# Reading an antibody interface, replacement by replacement

The target is a restriction endonuclease type IV Mrr domain-containing protein from Thermoprotei.

Target (residues unprefixed): MRLARIRYRQRLLRERYGIIGVVAGRYLEAGFHVRLMHPTRHGPVHILALKGDRKFVIEVAATRRVDDEVLIKLVDKAKSLGGEPVLILYGKSPRVSGDLANKLRELGVRLRIVRG

Starting antibody Fv (heavy chain H:, light chain L:, each numbered sequentially): VH: QVQLVESGGGVVRPGRSLRLSCAASGFTISTSGMNWVRQAPGKGLEWVAYIRVRKNKTYYRDSVKGRFTISRDDSKNTLYLQMNSLRTEDTAVYYCARDPWSSSSSKNNDGDQEVWGLGTTVTVSS VL: DIVMTQSPLSLSVTPGEPASISCRSSQSVLYAEGIGNLDWYLQKPGHSPQLLIYLGSFRVSGVPDRFSGSGSGTEYTLKISRVEAEDVGVYYCMQAEQFPRTFGQGTKLEIK

Folding the sequences together gives this model.
């Protein structure tokens, strides 16, 4: 994909989807195909990111307060799509509590930090 | 109060089978990842097997794959380790252990206290 | 398999003095930026192991604040700021980033 088309799509994603669009743009720049707000029986997936045989099912959060139900649903969405569940914390300098990090580890959810 | 109690250890000849049990109280066993860890006499700790929270996904150390099976029975709140084709190098104290649990701000609700059992001894000798 | 190497393998410490135990992994055990997937255990003589520190630096509730964990990537350290008699035992690091989970060899801490 040409760089100019990527940057144009990144702008459109940010304008329409806010922080979810910003994160999706990072995946687009890294060569992933992205689908935002993709429907599942457990609710929409913020970002479905696909590259080769890799499939990431992504929830984006702006705060460290992430409800257990959100995390459980993320796992269920990933299972139904056959993908890997990922929680992305978006912000200037997000800090991760030990409780959240341990809960994610126990649920098999990968944690990523994306700085904005 | 959170407690794990292992049972089912014993003395057996090589090639035989044992089933270890780990009875949980004070929490629901399916809400945590669960491990079996062993310790041979005078030796260090050795991870054996794991079963993931909310799933039946299981993992094993290579030396026990195909011989050992970790499982749980939610109706009995009990974790199991089925050990087949036992070898002398399987001789150890076997502990069940709960992964650290996410807690509220209250110490009384942590659930990470009492996360290991006392162990059950398995001796495999000819 | 990720090999975990502890040093030293034994320590003799005067009460009230600090102690430091290191754990090196054969490859990175980072779970996420700034968070190692590495836990520290203490096994007191005649007892089951107990978890002290999880995910590199998070102290288990009830563990004294004289215990601290730090490190990243392939190198991790457990520090005890002032050793007390109750700290005697064998300390283990364990990585949980990959299966099989693997322990270090253990570090025996004694009071001089």
């Amino acid at each position: 994909m040409r760089l100019a088309r990527i940057r144009y799509r990144q702008r459109l994603l940010r304008e329409r989807y806010g922080i979810i669009g910003v994160v999706a743009g990072r995946y687009l720049e890294a060569g992933f195909h992205v689908r935002l707000m993709h429907p599942t029986r457990h609710g929409p997936v913020h970002i479905l990111a696909l590259k080769g045989d890799r499939k990431f099912v992504i929830e984006v959060a702006a705060t460290r307060r992430v409800d257990d139900e959100v995390l459980i649903k993320l796992v269920d969405k990933a299972k139904s799509l056959g993908g890997e569940p990922v929680l992305i914390l978006y912000g200037k300098s997000p800090r991760v509590s030990g409780d959240l990090a341990n809960k994610l580890r126990e649920l098999g959810v990968r944690l990523r930090i994306v700085r904005g | 109060q959170v407690q794990l109690v292992e049972s089912g250890g014993g003395v057996v000849r090589p090639g035989r089978s044992l089933r270890l049990s780990c009875a949980a109280s004070g929490f629901t066993i399916s809400t945590s990842g669960m491990n079996w860890v062993r310790q041979a006499p005078g030796k260090g700790l050795e991870w054996v097997a794991y079963i993931r929270v909310r799933k039946n996904k299981t993992y094993y150390r290579d030396s026990v794959k195909g011989r050992f099976t970790i499982s749980r029975d939610d109706s009995k709140n009990t974790l199991y380790l089925q050990m087949n084709s036992l070898r002398t190098e399987d001789t150890a104290v076997y502990y069940c252990a709960r992964d650290p649990w996410s807690s509220s701000s209250s110490k009384n609700n942590d659930g990470d206290q009492e996360v290991w059992g006392l162990g059950t001894t398995v001796t495999v000798s000819s | 398999d990720i090999v975990m190497t502890q040093s030293p393998l034994s320590l003799s410490v005067t009460p009230g003095e600090p102690a430091s135990i290191s754990c090196r992994s054969s490859q990175s055990v980072l779970y996420a930026e700034g968070i190692g997937n590495l836990d520290w255990y203490l096994q007191k003589p005649g007892h089951s192991p107990q978890l002290l520190i999880y995910l590199g630096s998070f102290r288990v509730s009830g563990v004294p604040d004289r215990f601290s964990g730090s490190g990243s990537g392939t190198e991790y350290t457990l520090k005890i700021s002032r050793v007390e008699a109750e700290d005697v035992g064998v300390y283990y690091c364990m990585q949980a980033e990959q299966f099989p989970r693997t322990f270090g060899q253990g570090t025996k801490l004694e009071i001089k």

All structures and outcomes here are computational predictions, not measurements.

## 1. H:D99F + L:N37Q

H:Asp99 lies against the like-charged Glu106, and L:Asn37 hydrogen-bonds to Arg105. Does this candidate retain, exceed or fall short of the starting design's predicted binding?

Prediction: It roughly retains it, and the start remains the parent, our best design so far.

H:Phe99 grazes Glu106, while L:Gln37 keeps the hydrogen bond and rests against Arg105. Nearby, H:Tyr50 gains bonds to Glu106, but H:Val53 and L:Tyr31 lose some packing. These shifts may cancel.

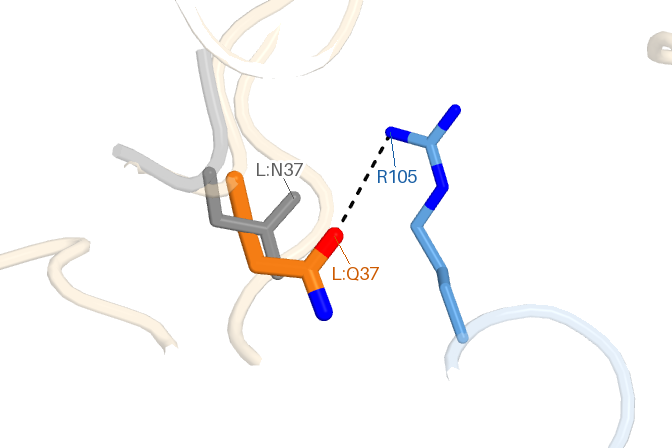
L:N37Q beside Arg105, with the old side chain gray, the new one orange and the target blue. In every panel, a dashed line is a polar contact in that particular model; some don't hold up in repeat predictions, and the text doesn't count them.

## 2. H:W101N + L:D39E

H:Trp101 brushes Asn102 and Glu106, and L:Asp39 forms a salt bridge with Arg105. After both replacements, how well should the antibody bind?

Prediction: Probably far less well than before.

No reliable complex emerges. Glutamate keeps the charge but may be too long for the bridge, though losing the tryptophan could also matter.

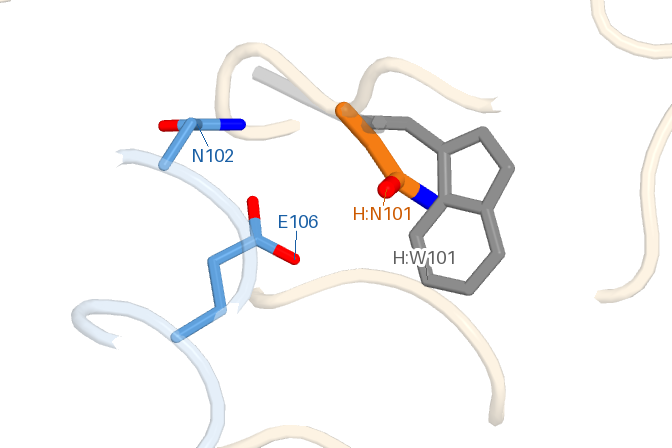
H:W101N beside Asn102 and Glu106.

## 3. L:N37F + L:E97K

L:Asn37 hydrogen-bonds to Arg105, and L:Glu97 pairs with Arg110. Are these replacements a help, a hindrance or neither?

Prediction: A major hindrance.

The antibody's placement becomes uncertain. Phenylalanine cannot supply the hydrogen bond, and lysine would face a like charge, so either could be responsible.

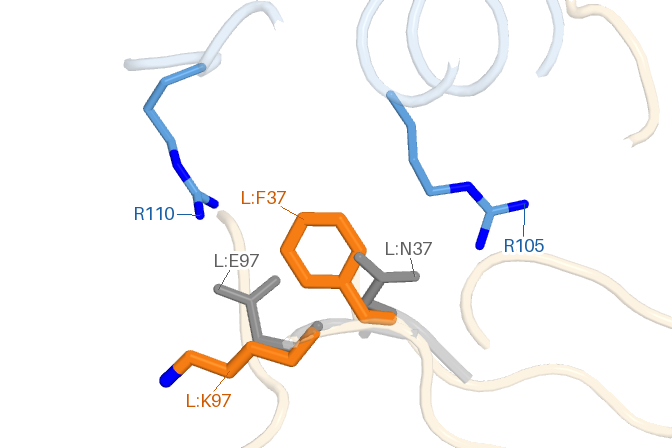
L:N37F + L:E97K overlaid on the parent's pose, with Arg105 and Arg110.

## 4. H:S32K

H:Ser32, in the first heavy-chain binding loop (CDR-H1), only skims Glu106. Does lysine here match, beat or trail the parent's predicted binding?

Prediction: It beats it by a wide margin and becomes the parent.

H:Lys32 also just skims Glu106, while packing against Lys103 passes from H:Ser102 to H:Trp101. Attraction to the nearby glutamate is plausible, but the contacts alone don't explain so large a gain.

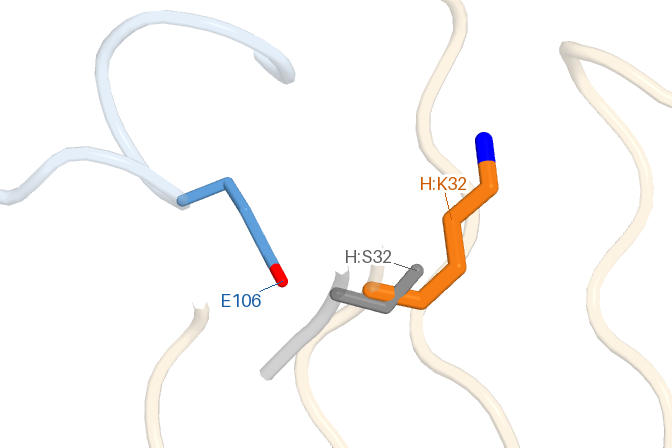
H:S32K beside Glu106.

## 5. H:R54L + L:A32Y

H:Arg54 in CDR-H2 lightly contacts Ile72 and Asp76, and L:Ala32 in CDR-L1 sits against Leu111. How well should this candidate bind?

Prediction: Probably much more weakly than the parent.

There is no convincing bound arrangement. Tyrosine may crowd Leu111, or the arginine's charge may matter near Asp76.

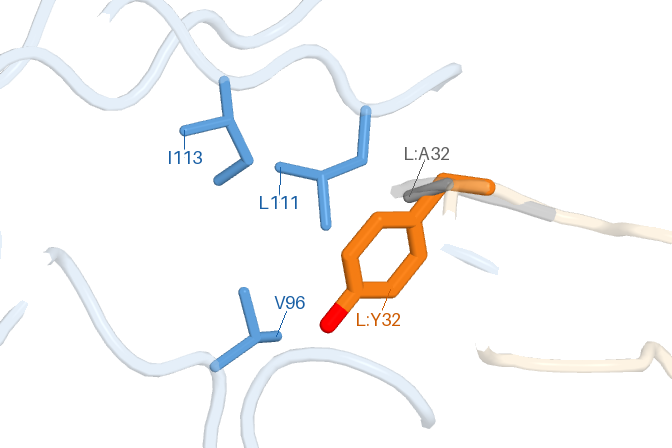
L:A32Y with Val96, Leu111 and Ile113.

## 6. H:R54K + L:A32V

Again, H:Arg54 borders Ile72 and Asp76, and L:Ala32 meets Leu111. Do lysine and valine help, hinder or do neither?

Prediction: They hinder badly.

The pose is uncertain even with the positive charge preserved. Perhaps L:32 has room only for a small residue, or H:54 needs arginine specifically.

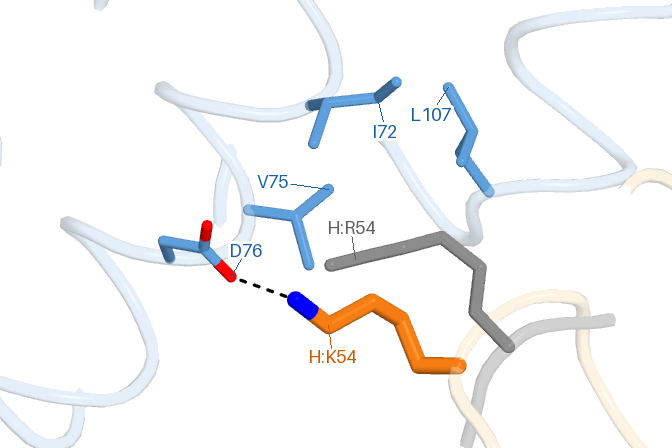
H:R54K with Ile72, Val75, Asp76 and Leu107.

## 7. L:Y31I

L:Tyr31 nestles against Arg105, Arg110 and Leu111 and hydrogen-bonds to the backbones of Arg105 and Val109. Does isoleucine retain, exceed or fall short of the parent's modelled binding?

Prediction: It falls far short.

The antibody cannot be placed confidently. Isoleucine is hydrophobic but lacks the ring and hydroxyl that probably let tyrosine pack and bond at once.

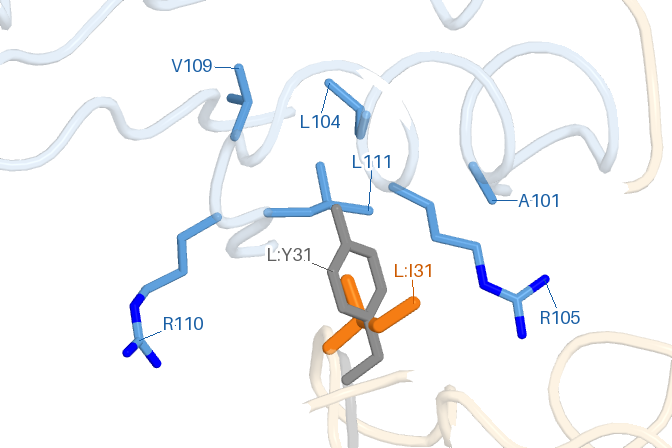
L:Y31I with Arg105, Val109, Arg110 and Leu111.

## 8. H:G33R + L:E33F

H:Gly33 bonds through its backbone to Glu106, and L:Glu33 forms a salt bridge with Arg115. After these replacements, how well should the antibody bind?

Prediction: Probably far less well.

No dependable pose results. Phenylalanine cannot form the bridge, and arginine may be too bulky for glycine's place. Their effects cannot be separated here.

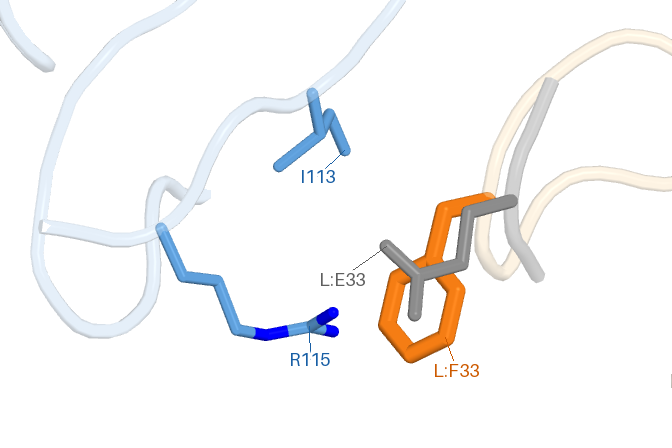
L:E33F beside Ile113 and Arg115.

## 9. H:K55I + H:N109K

H:Lys55 in CDR-H2 grazes Val75, while H:Asn109 in CDR-H3 has no consistent target contact. What is the verdict: help, hindrance or neither?

Prediction: A help, and both replacements enter the parent.

H:Ile55 brushes Lys79, and H:Lys109 makes no lasting contact. Removing a positive charge near Lys79 may ease repulsion, but these sparse contacts explain little.

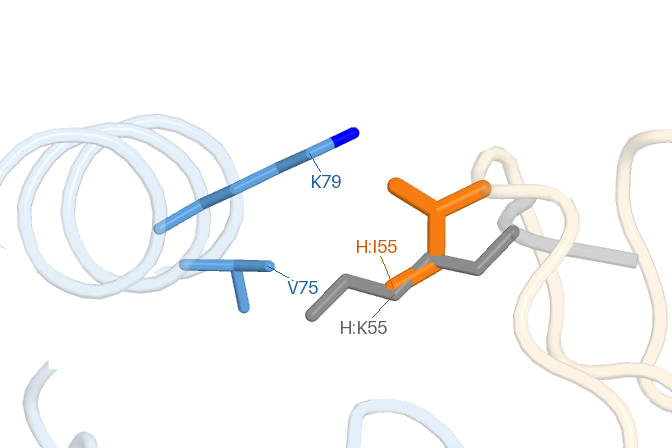
H:K55I beside Val75 and Lys79.

## 10. L:N37L

L:Asn37 in CDR-L1 hydrogen-bonds to Arg105. Does leucine match, beat or trail the parent's predicted binding?

Prediction: It trails far behind.

The modelled complex is unreliable. Leucine is similar in size but nonpolar. Since glutamine keeps the bond and is tolerated in candidate 1, the amide appears to be what counts.

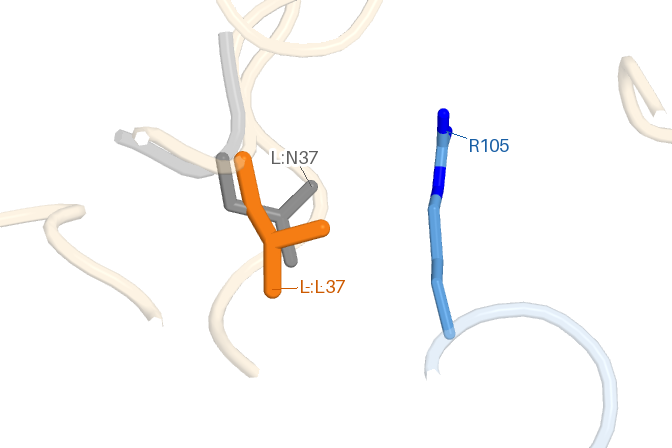
L:N37L beside Arg105.

## 11. L:Y31V + L:E33A

L:Tyr31 lies against Leu104, Arg105, Arg110 and Leu111 while bonding to the target's backbone, and L:Glu33 pairs with Arg115. How well should this candidate bind?

Prediction: Probably much worse than the parent.

No clear binding geometry emerges. Losing the tyrosine could suffice, as candidate 7 suggests, and removing the salt bridge may add to the cost.

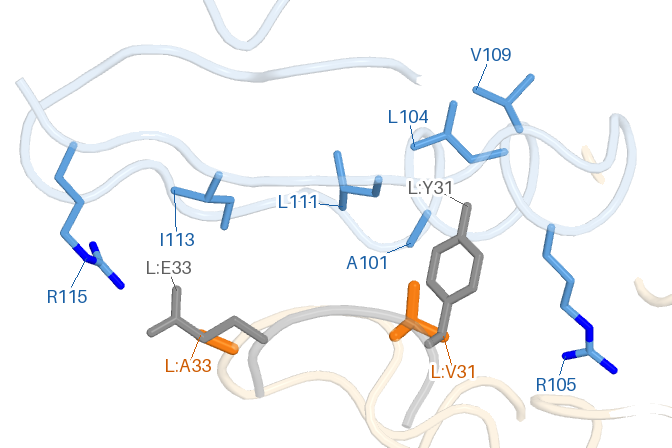
L:Y31V + L:E33A with Leu104, Arg105, Val109, Leu111 and Arg115.

## 12. L:Y54R

The framework residue L:Tyr54 rests on Gly98 and Asn102 in a target helix. Is arginine a help, a hindrance or neither?

Prediction: A large hindrance.

L:Arg54 still meets Asn102 and gains a salt bridge with the target's Asp99. However, the Gly98 contact goes, and L:Tyr31 loses its Leu104 packing and Arg105 backbone bond. A flat ring over glycine seems worth more than the new charge pair.

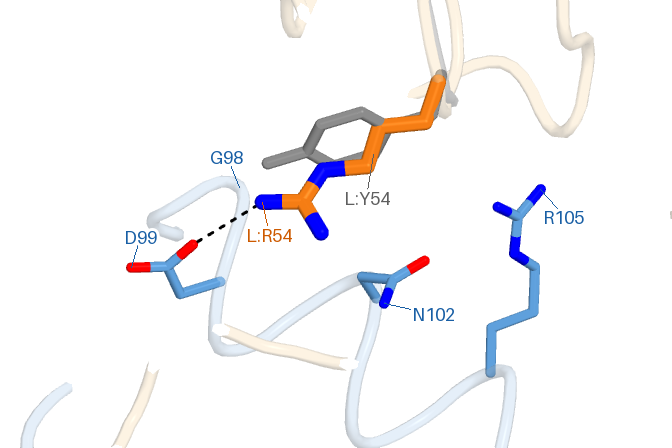
L:Y54R with the target's Gly98, Asp99, Asn102 and Arg105.

## 13. H:G33E + L:E33W

H:Gly33 offers its backbone to Glu106, and L:Glu33 bridges to Arg115. Does this candidate retain, exceed or fall short of the parent's computed binding?

Prediction: It falls a long way short.

Its position on the target is unresolved. The new glutamate may repel Glu106, and tryptophan cannot balance Arg115's charge.

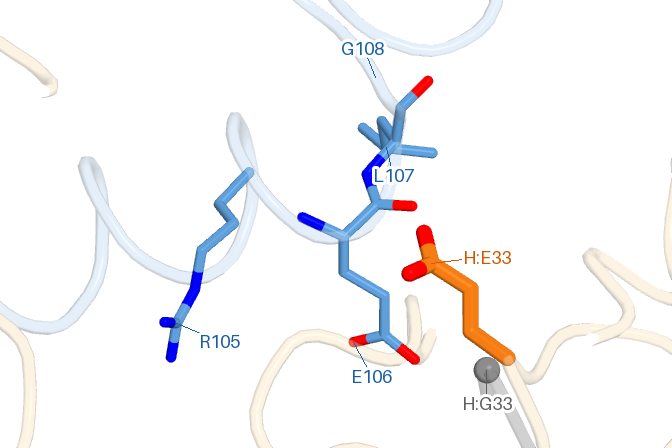
H:G33E overlaid on the parent's pose, with Arg105, Glu106, Leu107 and Gly108.

## 14. H:G33N + H:P100L

H:Gly33 and H:Pro100 bond through their backbones to Glu106 and Asn102, respectively. After both replacements, how well should the antibody bind?

Prediction: Probably better than before, so this becomes the parent.

H:Asn33 hydrogen-bonds to Glu106's side chain and backbone, while H:Leu100 keeps the Asn102 bond and adds packing. H:Arg52 and H:Ser102 gain bonds to Arg105 and Lys103, though H:Val53 loses packing. A richer polar network may explain the gain, but neither replacement can claim it alone.

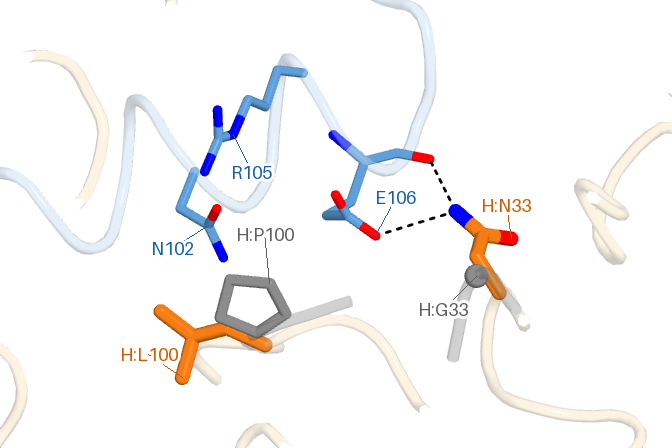
H:G33N + H:P100L with Asn102, Arg105 and Glu106.

## 15. H:S102G + L:A96M

H:Ser102 contacts the target's Asp99 and bonds through its backbone to Lys103, while L:Ala96 skims Arg105. Does this pair help, hinder or do neither?

Prediction: Neither, really. The parent stays.

L:Met96 packs against Arg105, and H:Trp101 gains bonds to Asp68 and Asn102. Meanwhile, H:Gly102 makes only glancing contacts and H:Ser104 loses its Lys103 bond, apparently an even trade.

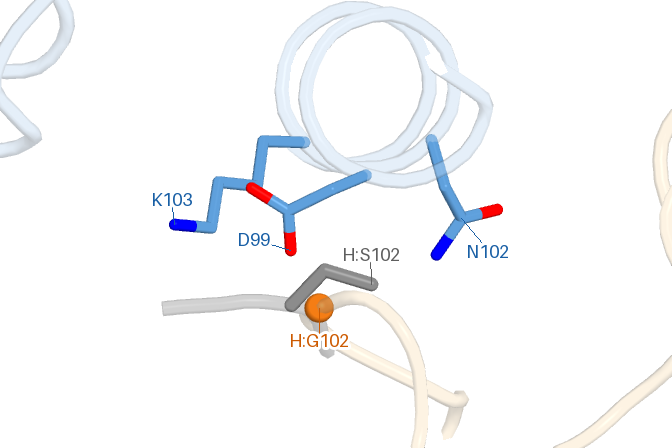
H:S102G with the target's Asp99, Asn102 and Lys103.

## 16. H:W101I

H:Trp101 in CDR-H3 now lies against Lys103, Glu106 and Leu107. Does isoleucine match, beat or trail the parent's predicted binding?

Prediction: It roughly matches it and is not carried forward.

H:Ile101 only brushes Asn102 and Glu106, and H:Asn33 loses its bond to Glu106's side chain. However, H:Asp99 no longer presses against that glutamate, and the reduced repulsion may compensate.

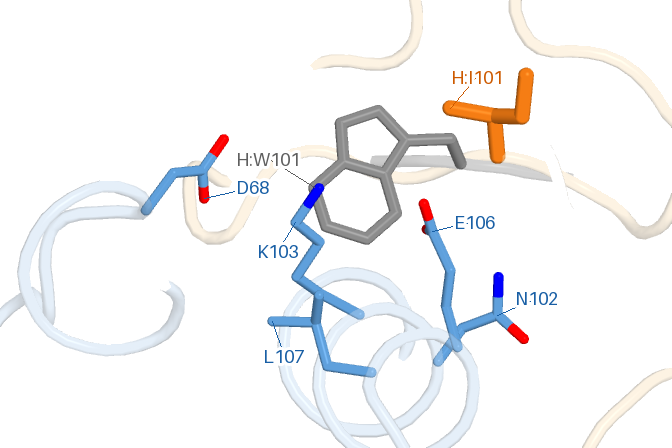
H:W101I with Asn102, Lys103, Glu106 and Leu107.

## 17. H:R52S + L:A96V

H:Arg52 hydrogen-bonds to the backbones of Arg105 and Glu106, and L:Ala96 grazes Arg105. How well should this candidate bind?

Prediction: Probably about as well as the parent, which stays.

H:Ser52 has no consistent contact, and L:Val96 still only grazes Arg105. The arginine's bonds seem dispensable, at least in this pairing.

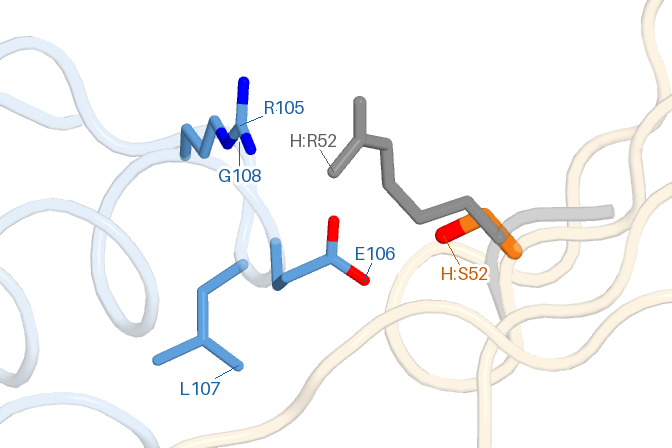
H:R52S with Arg105, Glu106, Leu107 and Gly108.

## The resulting design

Candidate 14 is the best overall, carrying H:S32K + H:G33N + H:K55I + H:P100L + H:N109K. Its interface is confidently modelled, and its predicted binding is far better than the starting design's.

Final sequence: VH: QVQLVESGGGVVRPGRSLRLSCAASGFTISTKNMNWVRQAPGKGLEWVAYIRVRINKTYYRDSVKGRFTISRDDSKNTLYLQMNSLRTEDTAVYYCARDLWSSSSSKNKDGDQEVWGLGTTVTVSS VL: DIVMTQSPLSLSVTPGEPASISCRSSQSVLYAEGIGNLDWYLQKPGHSPQLLIYLGSFRVSGVPDRFSGSGSGTEYTLKISRVEAEDVGVYYCMQAEQFPRTFGQGTKLEIK

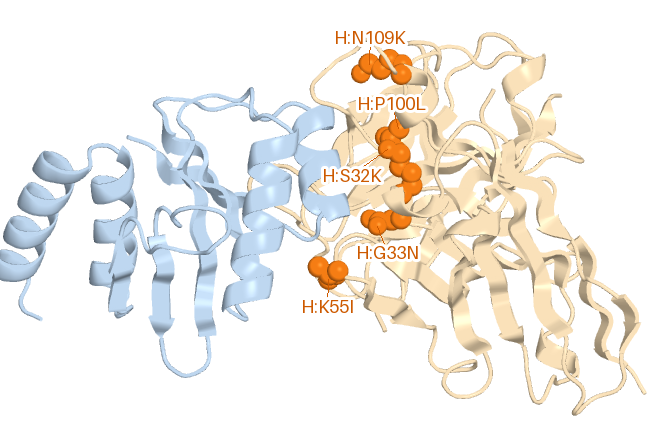
The final complex, with the target pale blue, the antibody pale orange and side chains that differ from the start as orange spheres.

## What this target wants

The predictions favor a light chain that complements the target's arginines: an amide at L:37 and aspartate at L:39 for Arg105, and glutamates at L:97 and L:33 for Arg110 and Arg115. They also favor tyrosines at L:31 and L:54 and a small residue at L:32. Single replacements support the tyrosines and L:Asn37, while the other preferences are inferred from pairs.

On the heavy chain, they favor lysine at H:32 near Glu106, polar H:Asn33 together with hydrophobic H:Leu100 along the same target helix, and H:Ile55 together with H:Lys109. Positions H:52, H:99, H:101, H:102 and L:96 appear to tolerate some change.

The models argue against replacing either light-chain tyrosine, stripping the target's arginines of polar partners, or adding bulk beside Leu111. Even a new salt bridge may not repay the packing it disturbs.